The starting design is an 87-residue minibinder that lays two helices against a largely helical surface of its target, a sigma-70 family RNA polymerase sigma factor from Oscillospiraceae. All structures and effects on binding described here are computed, not measured.

Target sequence: MEPITKERLHKYIFIRREVENHLERLTRMKNQALIPARRDGDGSKHTTGSSDRMADAIIKRLIYEDETADKIEANLDEMDCIRGAIDSLDDPMEREVLRLRYIDGSGYRHMPWKDVAVRLYGDDDEAQLRAVLRIHGRALQHIREVKA

Starting binder sequence: HLSPEERRRIEEEVAAKLEEIGELLARIAEVLAQRPLSPEQRNRLIALDWDLLPVIYDIEDARDEPPSPGLREILDRAEAIIAEAEQ

Predicted structure:
Amino acid sequence: MEPITKERLHKYIFIRREVENHLERLTRMKNQALIPARRDGDGSKHTTGSSDRMADAIIKRLIYEDETADKIEANLDEMDCIRGAIDSLDDPMEREVLRLRYIDGSGYRHMPWKDVAVRLYGDDDEAQLRAVLRIHGRALQHIREVKA
Amino acid sequence: HLSPEERRRIEEEVAAKLEEIGELLARIAEVLAQRPLSPEQRNRLIALDWDLLPVIYDIEDARDEPPSPGLREILDRAEAIIAEAEQ
């Protein structure tokens, strides 16, 4: 079993974003199947175009799901592995520091260390930041020993 | 003016140095808790622990600037002191 390194923790937010992008794409494909057909030209169009558009949209979604299935499954497995390793740490402060830093960020950005300090202590002064950084260093030592 | 790309790079470099200091602080705590140390060795590690606090403060005060070149020397010296005590 590969140890849970800082590099694996760091990548979590990017892996999650890839999964989120996948889900957003599936949602767009589903919504495209629900868009009503429009009459064009001189108004002699039949309504059969709506059924064909729904079928085409469903087929495109199914192809996309097939093409991406293995990658998304691997990403979900890695995210579960990382979350499980963090949850297995004995010290609740170590768990919370890793969760805030590596999981609770937004987009492609990890929560800044100052913001982690505010979340834990209500204060981002140098003493609180030092405490957070020490806990992080200790958490990294411990999580390398976790069996996934 | 810093471009968004330059600002992001500086933020990553600052975060990496703060993380390195945190790892040094964790090692100091481990050595103090678990190693038989002479009083001189113990006092030296306690002093180092205190000396790293203003380094964190200086990094945070200058957050829109890259870390000082002298920071590398400070961290290398801290590493040497800690490594000696870990032997």

On the binder's first helix, Leu18 rests against the target's Trp113 and Leu133, while Leu25 and Ala26 cover the stretch from Arg130 to Arg138. From the second helix, Leu53, Ile56, Tyr57 and Glu60 meet the target around Glu126, Leu129 and Arg130. The binder also forms salt bridges: Glu11 with the target's Arg109, Glu19 with Lys6 and Arg101, Glu23 with Lys6, and Asp49 with Arg130. Each mutant is compared with the current lead, initially this design.

## Mutant 1: A15E+R63E

A15E+R63E ranks better than the starting design. Ala15, on the first helix, only grazes the target's Arg101 and Trp113. Glu15 forms a salt bridge with Arg101, lies against Pro112 and Trp113, and hydrogen-bonds with Trp113 through both its side chain and its backbone. In a binder loop, Glu63 makes no consistent contact but removes a positive charge from beside the target's Lys114.

Either substitution could help, and together they outweigh losing the binder's Glu19 hydrogen bond to Trp113 and its Ile56 contact with Leu133. Both are carried forward.

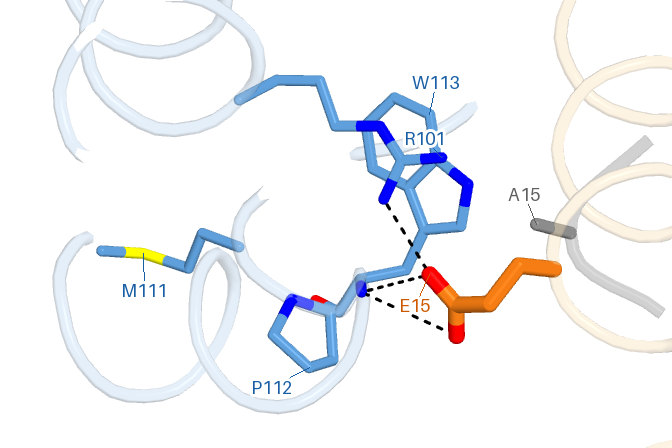
A15E beside the target's Arg101, Pro112 and Trp113, with the old side chain gray, the new one orange and target residues blue. Only one of the repeated predictions is pictured each time, with dashes for its possible hydrogen bonds; the description keeps to bonds found in a majority of the models.

## Mutant 2: L18I

L18I ranks far worse, and no reliable bound arrangement emerges. The binder's Leu18 nestles among the target's Trp113, Leu129 and Leu133. Isoleucine is just as large and nonpolar but branches closer to the backbone, so this hydrophobic patch appears to select for shape.

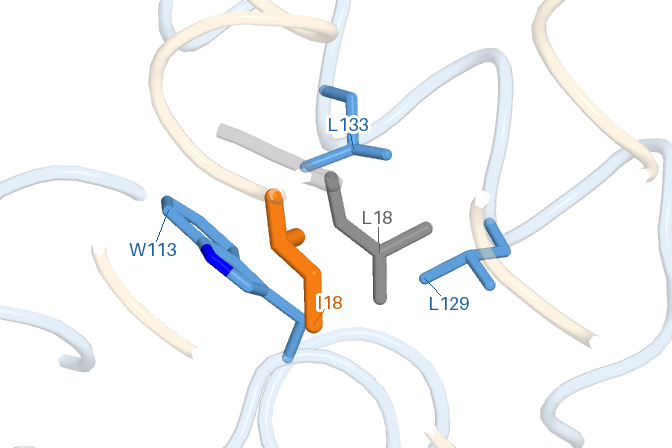
L18I with the target's Trp113, Leu129 and Leu133.

## Mutant 3: E15D

With E15D, the ranking falls sharply. Asp15 keeps the salt bridge to the target's Arg101 and still touches Trp113, but loses the Pro112 contact and the side-chain hydrogen bond to the Trp113 backbone. Charge alone seems insufficient: glutamate's extra methylene probably provides the necessary reach.

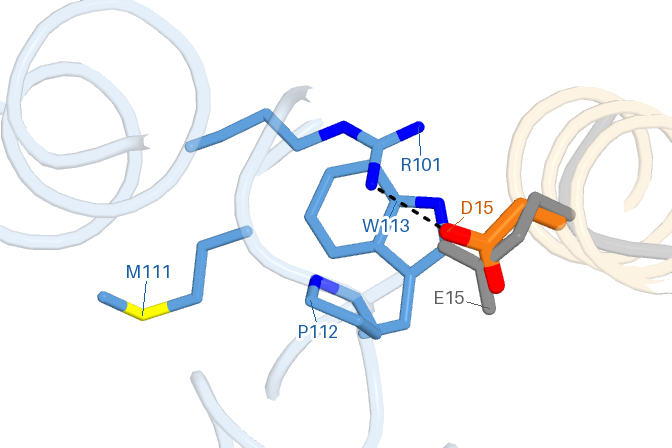
E15D with the target's Arg101, Pro112 and Trp113.

## Mutant 4: R8E+E15K

The double charge reversal R8E+E15K ranks far worse and cannot be placed with confidence. In the lead, the binder's Arg8 lies against the target's Arg109, so an acid there looks reasonable. Lys15, however, would bring a positive charge to Arg101 in place of a salt bridge. That is the likelier cause, although the pair does not separate them.

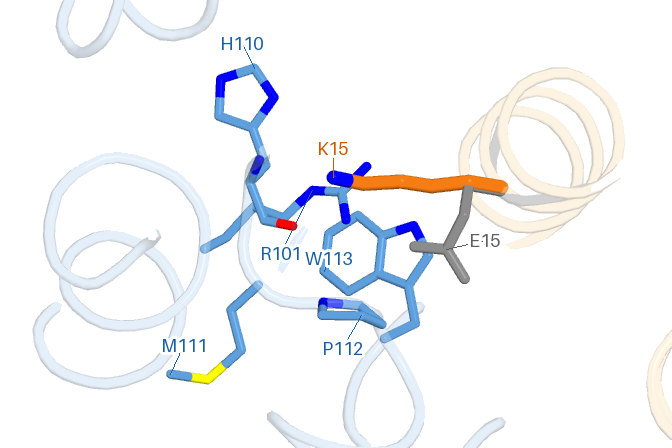
E15K overlaid on the lead's pose, near the target's Arg101, Pro112 and Trp113.

## Mutant 5: E15N+A26M

E15N+A26M also ranks far below the lead, with its position on the target uncertain. Asparagine has neither the charge nor the length of Glu15. Methionine adds bulk where the binder's Ala26 sits against the target's Gly137 and Arg138. Either could disrupt the fit.

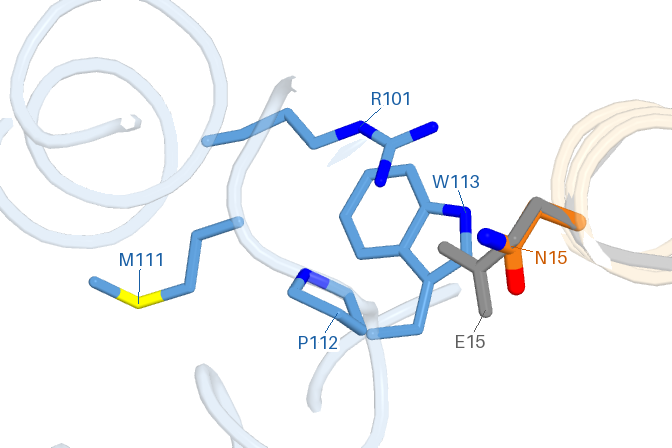
E15N overlaid on the lead's pose, near the target's Arg101, Pro112 and Trp113.

## Mutant 6: G22L+E60K

For G22L+E60K the ranking is far worse, and the complex is poorly defined. Gly22, on the first helix, skims the target's Leu133, Arg134 and Gly137, where leucine may not have room. On the second helix, Lys60 would give up a salt bridge with the target's Lys114 but relieve a like-charge approach to Glu126. This mutant alone cannot assign the cause.

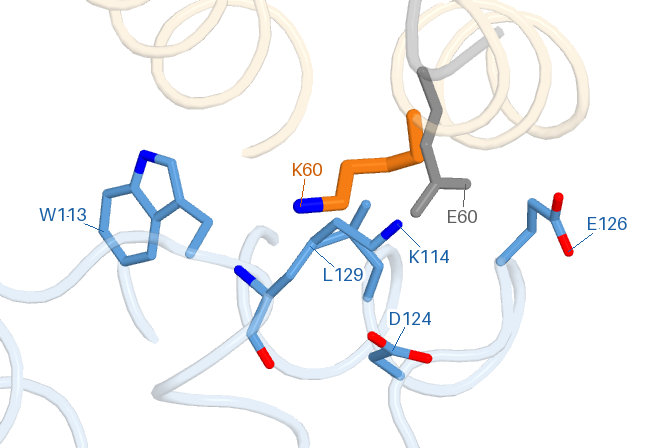
E60K overlaid on the lead's pose, near the target's Lys114, Glu126 and Leu129.

## Mutant 7: E30R+D49S

E30R+D49S ranks much worse and yields no dependable pose. The binder's Glu30 only brushes the target's Gln141, whereas Asp49 pairs with Arg130. Serine cannot replace that salt bridge, which makes it the stronger suspect.

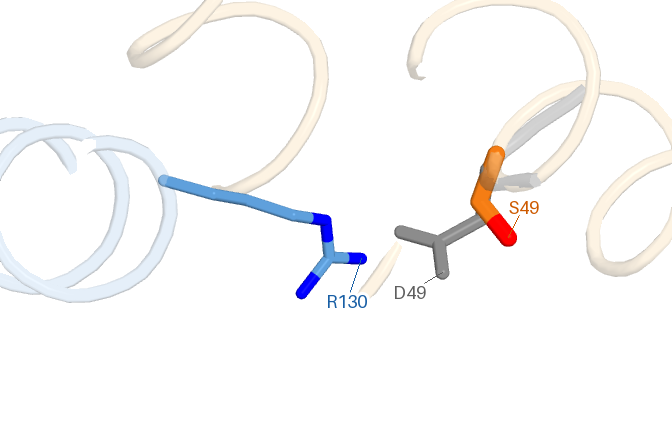
D49S overlaid on the lead's pose, beside the target's Arg130.

## Mutant 8: G22V+L25E

A steep drop in rank follows G22V+L25E, again without a trustworthy complex. Valine puts a branched side chain where the binder's Gly22 approaches the target helix. Glu25 might in principle pair with the target's Arg130 or Arg134, but it sacrifices the leucine that lies along them. Crowding and lost packing are both plausible.

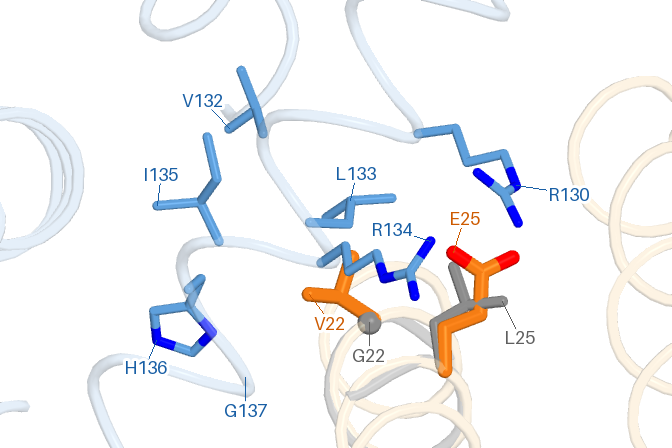
G22V and L25E overlaid on the lead's pose, near the target's Arg130, Leu133, Arg134 and Gly137.

## Mutant 9: A26S+E60F

A26S+E60F ranks far worse, leaving the binding mode unresolved. Serine adds a hydroxyl to the binder's close contact with the target's Gly137 and Arg138. Phenylalanine replaces the Glu60 salt bridge to the target's Lys114 with a bulky ring in charged surroundings. Their separate costs are unknown.

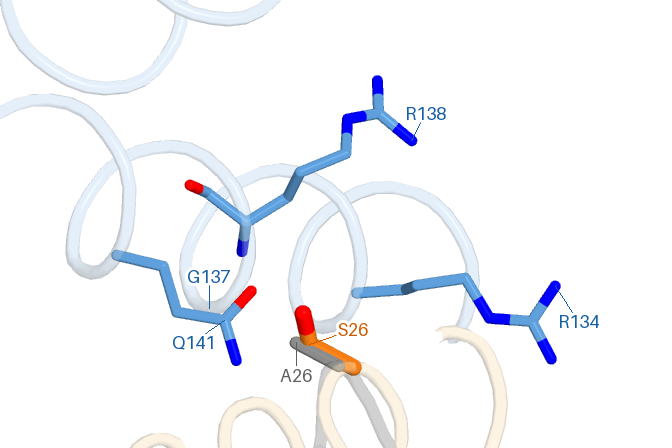
A26S with the target's Arg134, Gly137, Arg138 and Gln141.

## Mutant 10: D49N

D49N, on its own, ranks far worse. Asparagine nearly matches aspartate in shape but is neutral, and the salt bridge to the target's Arg130 dwindles to a glancing contact. The binder's Arg8 also slips off Arg109. Negative charge at position 49 appears important, which would also account for the result with serine.

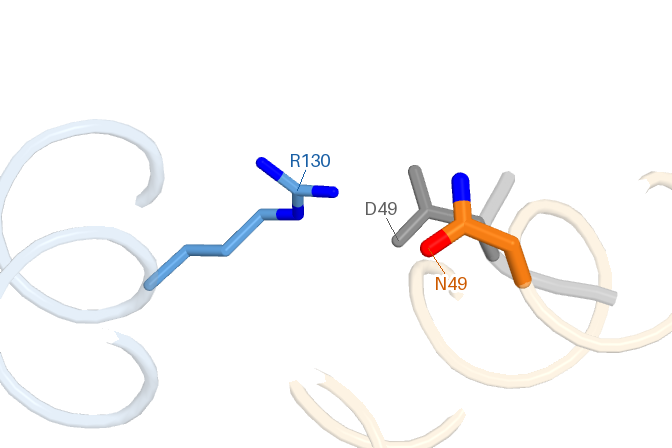
D49N beside the target's Arg130.

## Mutant 11: Y57R

Y57R ranks better and becomes the current lead. Tyr57, on the second helix, rests on the target's Glu126, while Arg57 hardly reaches it. The contacts do not explain the gain, though a positive charge near this acidic part of the target may help at a distance.

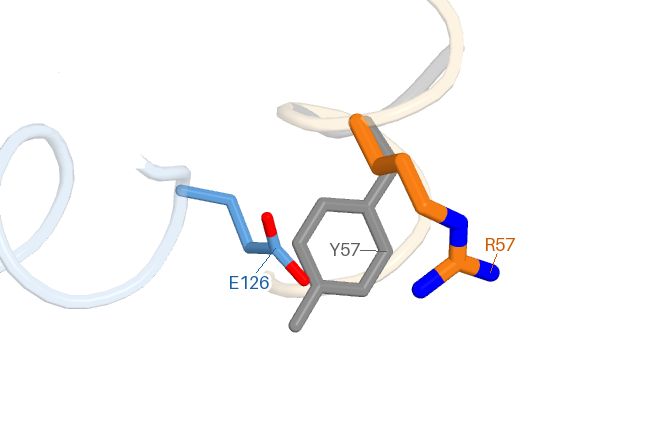
Y57R beside the target's Glu126.

## Mutant 12: E23I+E60K

The ranking improves with E23I+E60K, and both substitutions enter the lead. Ile23 surrenders the salt bridge to the target's Lys6 but keeps the contact with Leu140, a natural partner for a nonpolar side chain. Lys60 loses the bridge to Lys114, stays against Leu129 and now also meets the acidic Asp125.

Neither can be credited alone. Because Lys60 is accommodated here, G22L becomes the likelier problem in mutant 6, although the rest of the binder has changed too.

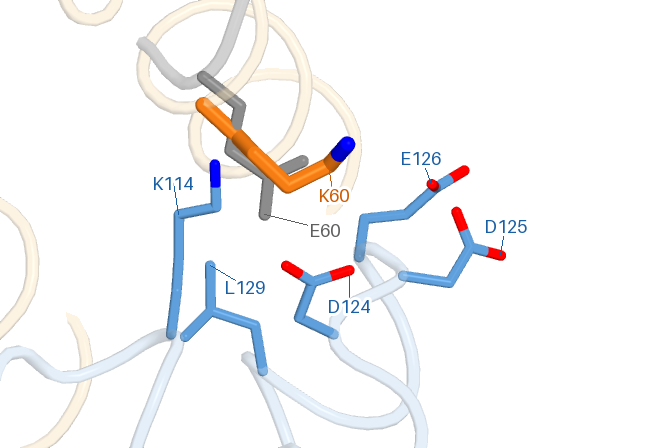
E60K with the target's Lys114, Asp125, Glu126 and Leu129.

## Mutant 13: G22E+D49T

G22E+D49T ranks far worse than the new lead and finds no convincing placement. Threonine removes the binder's charge opposite the target's Arg130, which could be enough by itself. Glutamate at position 22 may add crowding near the target's Leu133 and Arg134.

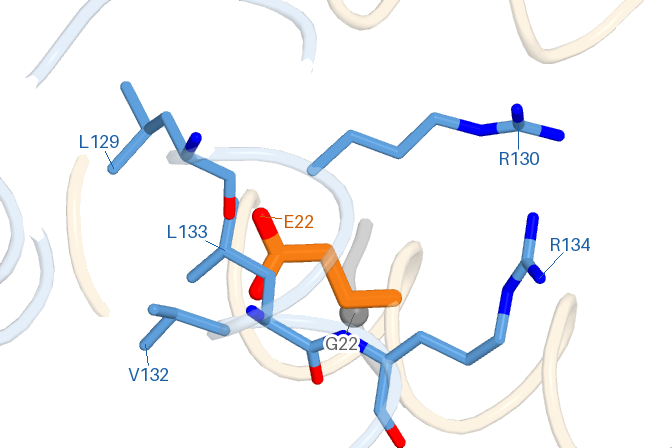
G22E overlaid on the lead's pose, near the target's Arg130, Leu133 and Arg134.

## Mutant 14: E15K+D49P

E15K+D49P drops far down the ranking, with no credible complex. It removes the binder's acidic partners for both Arg101 and Arg130 on the target. Proline, lacking a backbone amide hydrogen, may also distort the second helix.

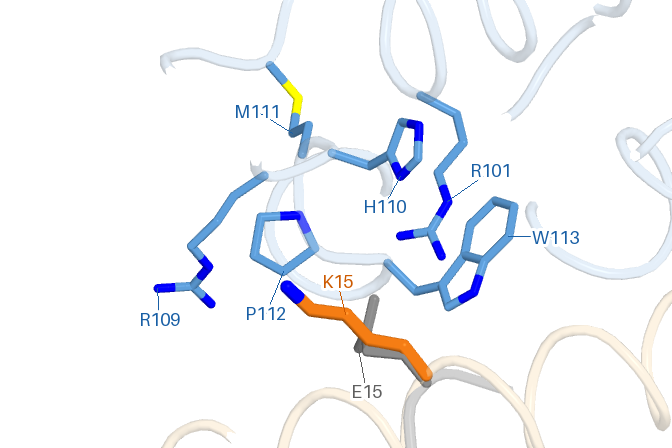
E15K overlaid on the lead's pose, near the target's Arg101, Pro112 and Trp113.

## Mutant 15: E15Q+A26E

E15Q+A26E ranks worse. Gln15 preserves the hydrogen bonds to the target's Trp113 and the packing against it and Pro112, but loses the Arg101 salt bridge. Glu26 retains alanine's contacts and gains a bridge to the target's Arg134, yet the pair still trails the lead. Read alongside the far larger loss with Asp15, this suggests that both length and charge matter at position 15.

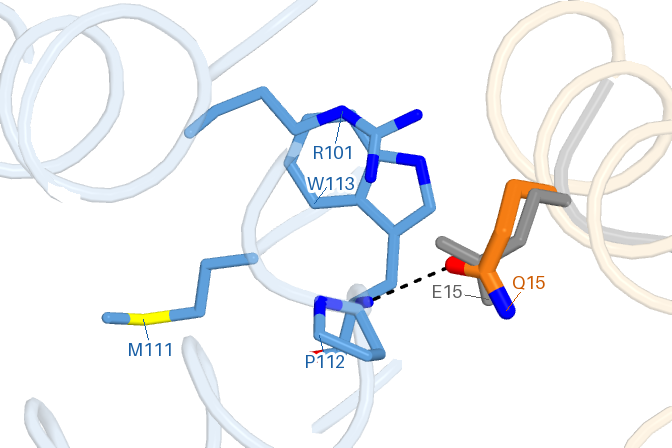
E15Q with the target's Arg101, Pro112 and Trp113.

## Mutant 16: E11I+E30D

E11I+E30D ranks about level with the lead and is not carried forward. Ile11 loses the salt bridge to the target's Arg109 and makes no lasting contact, while Asp30, like Glu30, only grazes Gln141. Unless the substitutions offset each other, this bridge contributes little to predicted binding.

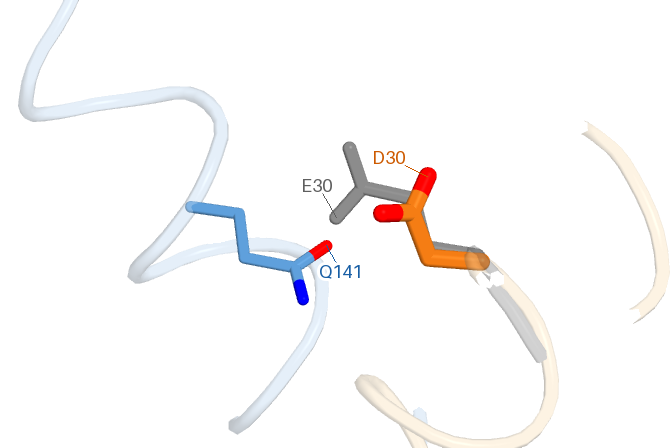
E30D beside the target's Gln141.

## Mutant 17: G22K+E30A

With G22K+E30A, the design ranks far worse and has no well-defined pose. Alanine removes only a marginal contact with the target's Gln141. Lysine brings both bulk and positive charge close to the target's Arg134, so suspicion falls mainly on position 22.

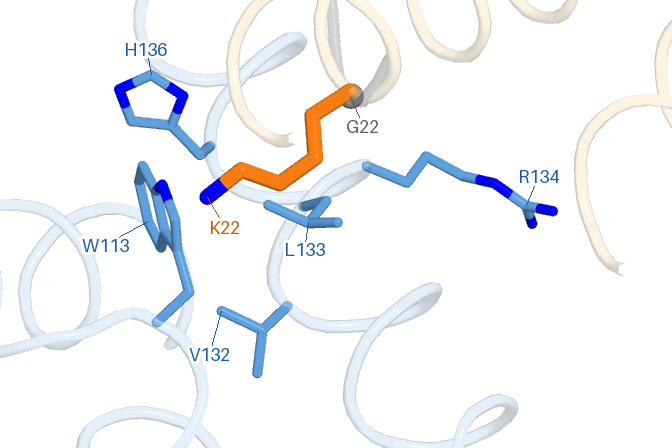
G22K overlaid on the lead's pose, near the target's Trp113, Leu133 and Arg134.

## Mutant 18: L18F+D49L

L18F+D49L ranks well below the lead, a large drop with no reliable placement. Phenylalanine may be too big for Leu18's place among the target's Trp113, Leu129 and Leu133. Leu49 cannot form the Arg130 salt bridge, however, so the ring's own effect stays uncertain.

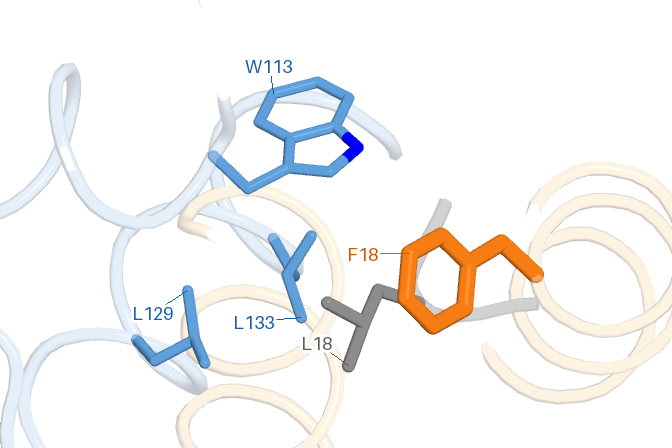
L18F overlaid on the lead's pose, among the target's Trp113, Leu129 and Leu133.

## Mutant 19: E19Q+R57P

E19Q+R57P ranks far worse, and its docking is uncertain. The binder's Glu19 bridges the target's Lys6 and Arg101 while lying against Trp113 and His136, and glutamine lacks the charge for those bridges. Proline replaces Arg57 opposite the target's Glu126 and could kink the second helix. Either might explain the loss.

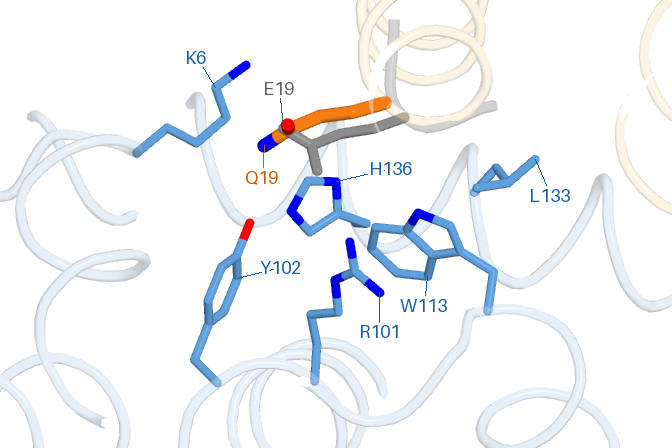
E19Q overlaid on the lead's pose, near the target's Lys6, Arg101, Trp113 and His136.

## The final design

The best design overall is mutant 12, which carries A15E+E23I+Y57R+E60K+R63E. It ranks far better than the start, and its interface is predicted with confidence. In this model, the binder's Glu63 forms a salt bridge with the target's Lys114 and Arg57 rests against Glu126.

Final binder sequence: HLSPEERRRIEEEVEAKLEEIGILLARIAEVLAQRPLSPEQRNRLIALDWDLLPVIRDIKDAEDEPPSPGLREILDRAEAIIAEAEQ

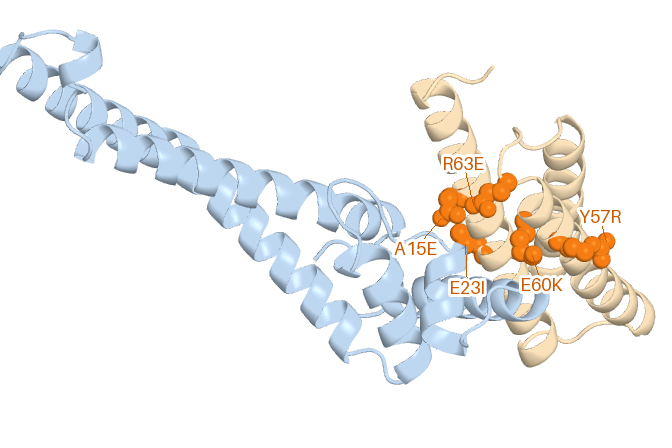
The whole final complex, with the target pale blue, the binder pale orange and side chains that differ from the start as orange spheres.

## What this target wants

The predictions favor well-placed acids around a closely fitted nonpolar patch. The clearest evidence, from single substitutions, supports binder Glu15 reaching the target's Arg101 and Trp113 backbone, Asp49 pairing with Arg130, and Leu18 fitting among Trp113, Leu129 and Leu133. Even close chemical relatives rank far worse at these positions.

Evidence from paired substitutions favors keeping the binder's Gly22, the acidic Glu19, and the packing of Leu25 and Ala26. Leu53 and Ile56 complete the nonpolar contact but are untested. The best model also puts Ile23 against the target's Leu140, basic residues at 57 and 60 near Asp125 and Glu126, and an acid at 63 near Lys114. Binder positions 11 and 30 appear more forgiving.

The predictions argue against shortening position 15, removing the negative charge at 15 or 49, reshaping Leu18 and, less directly, adding a side chain at 22 or a proline within the second helix.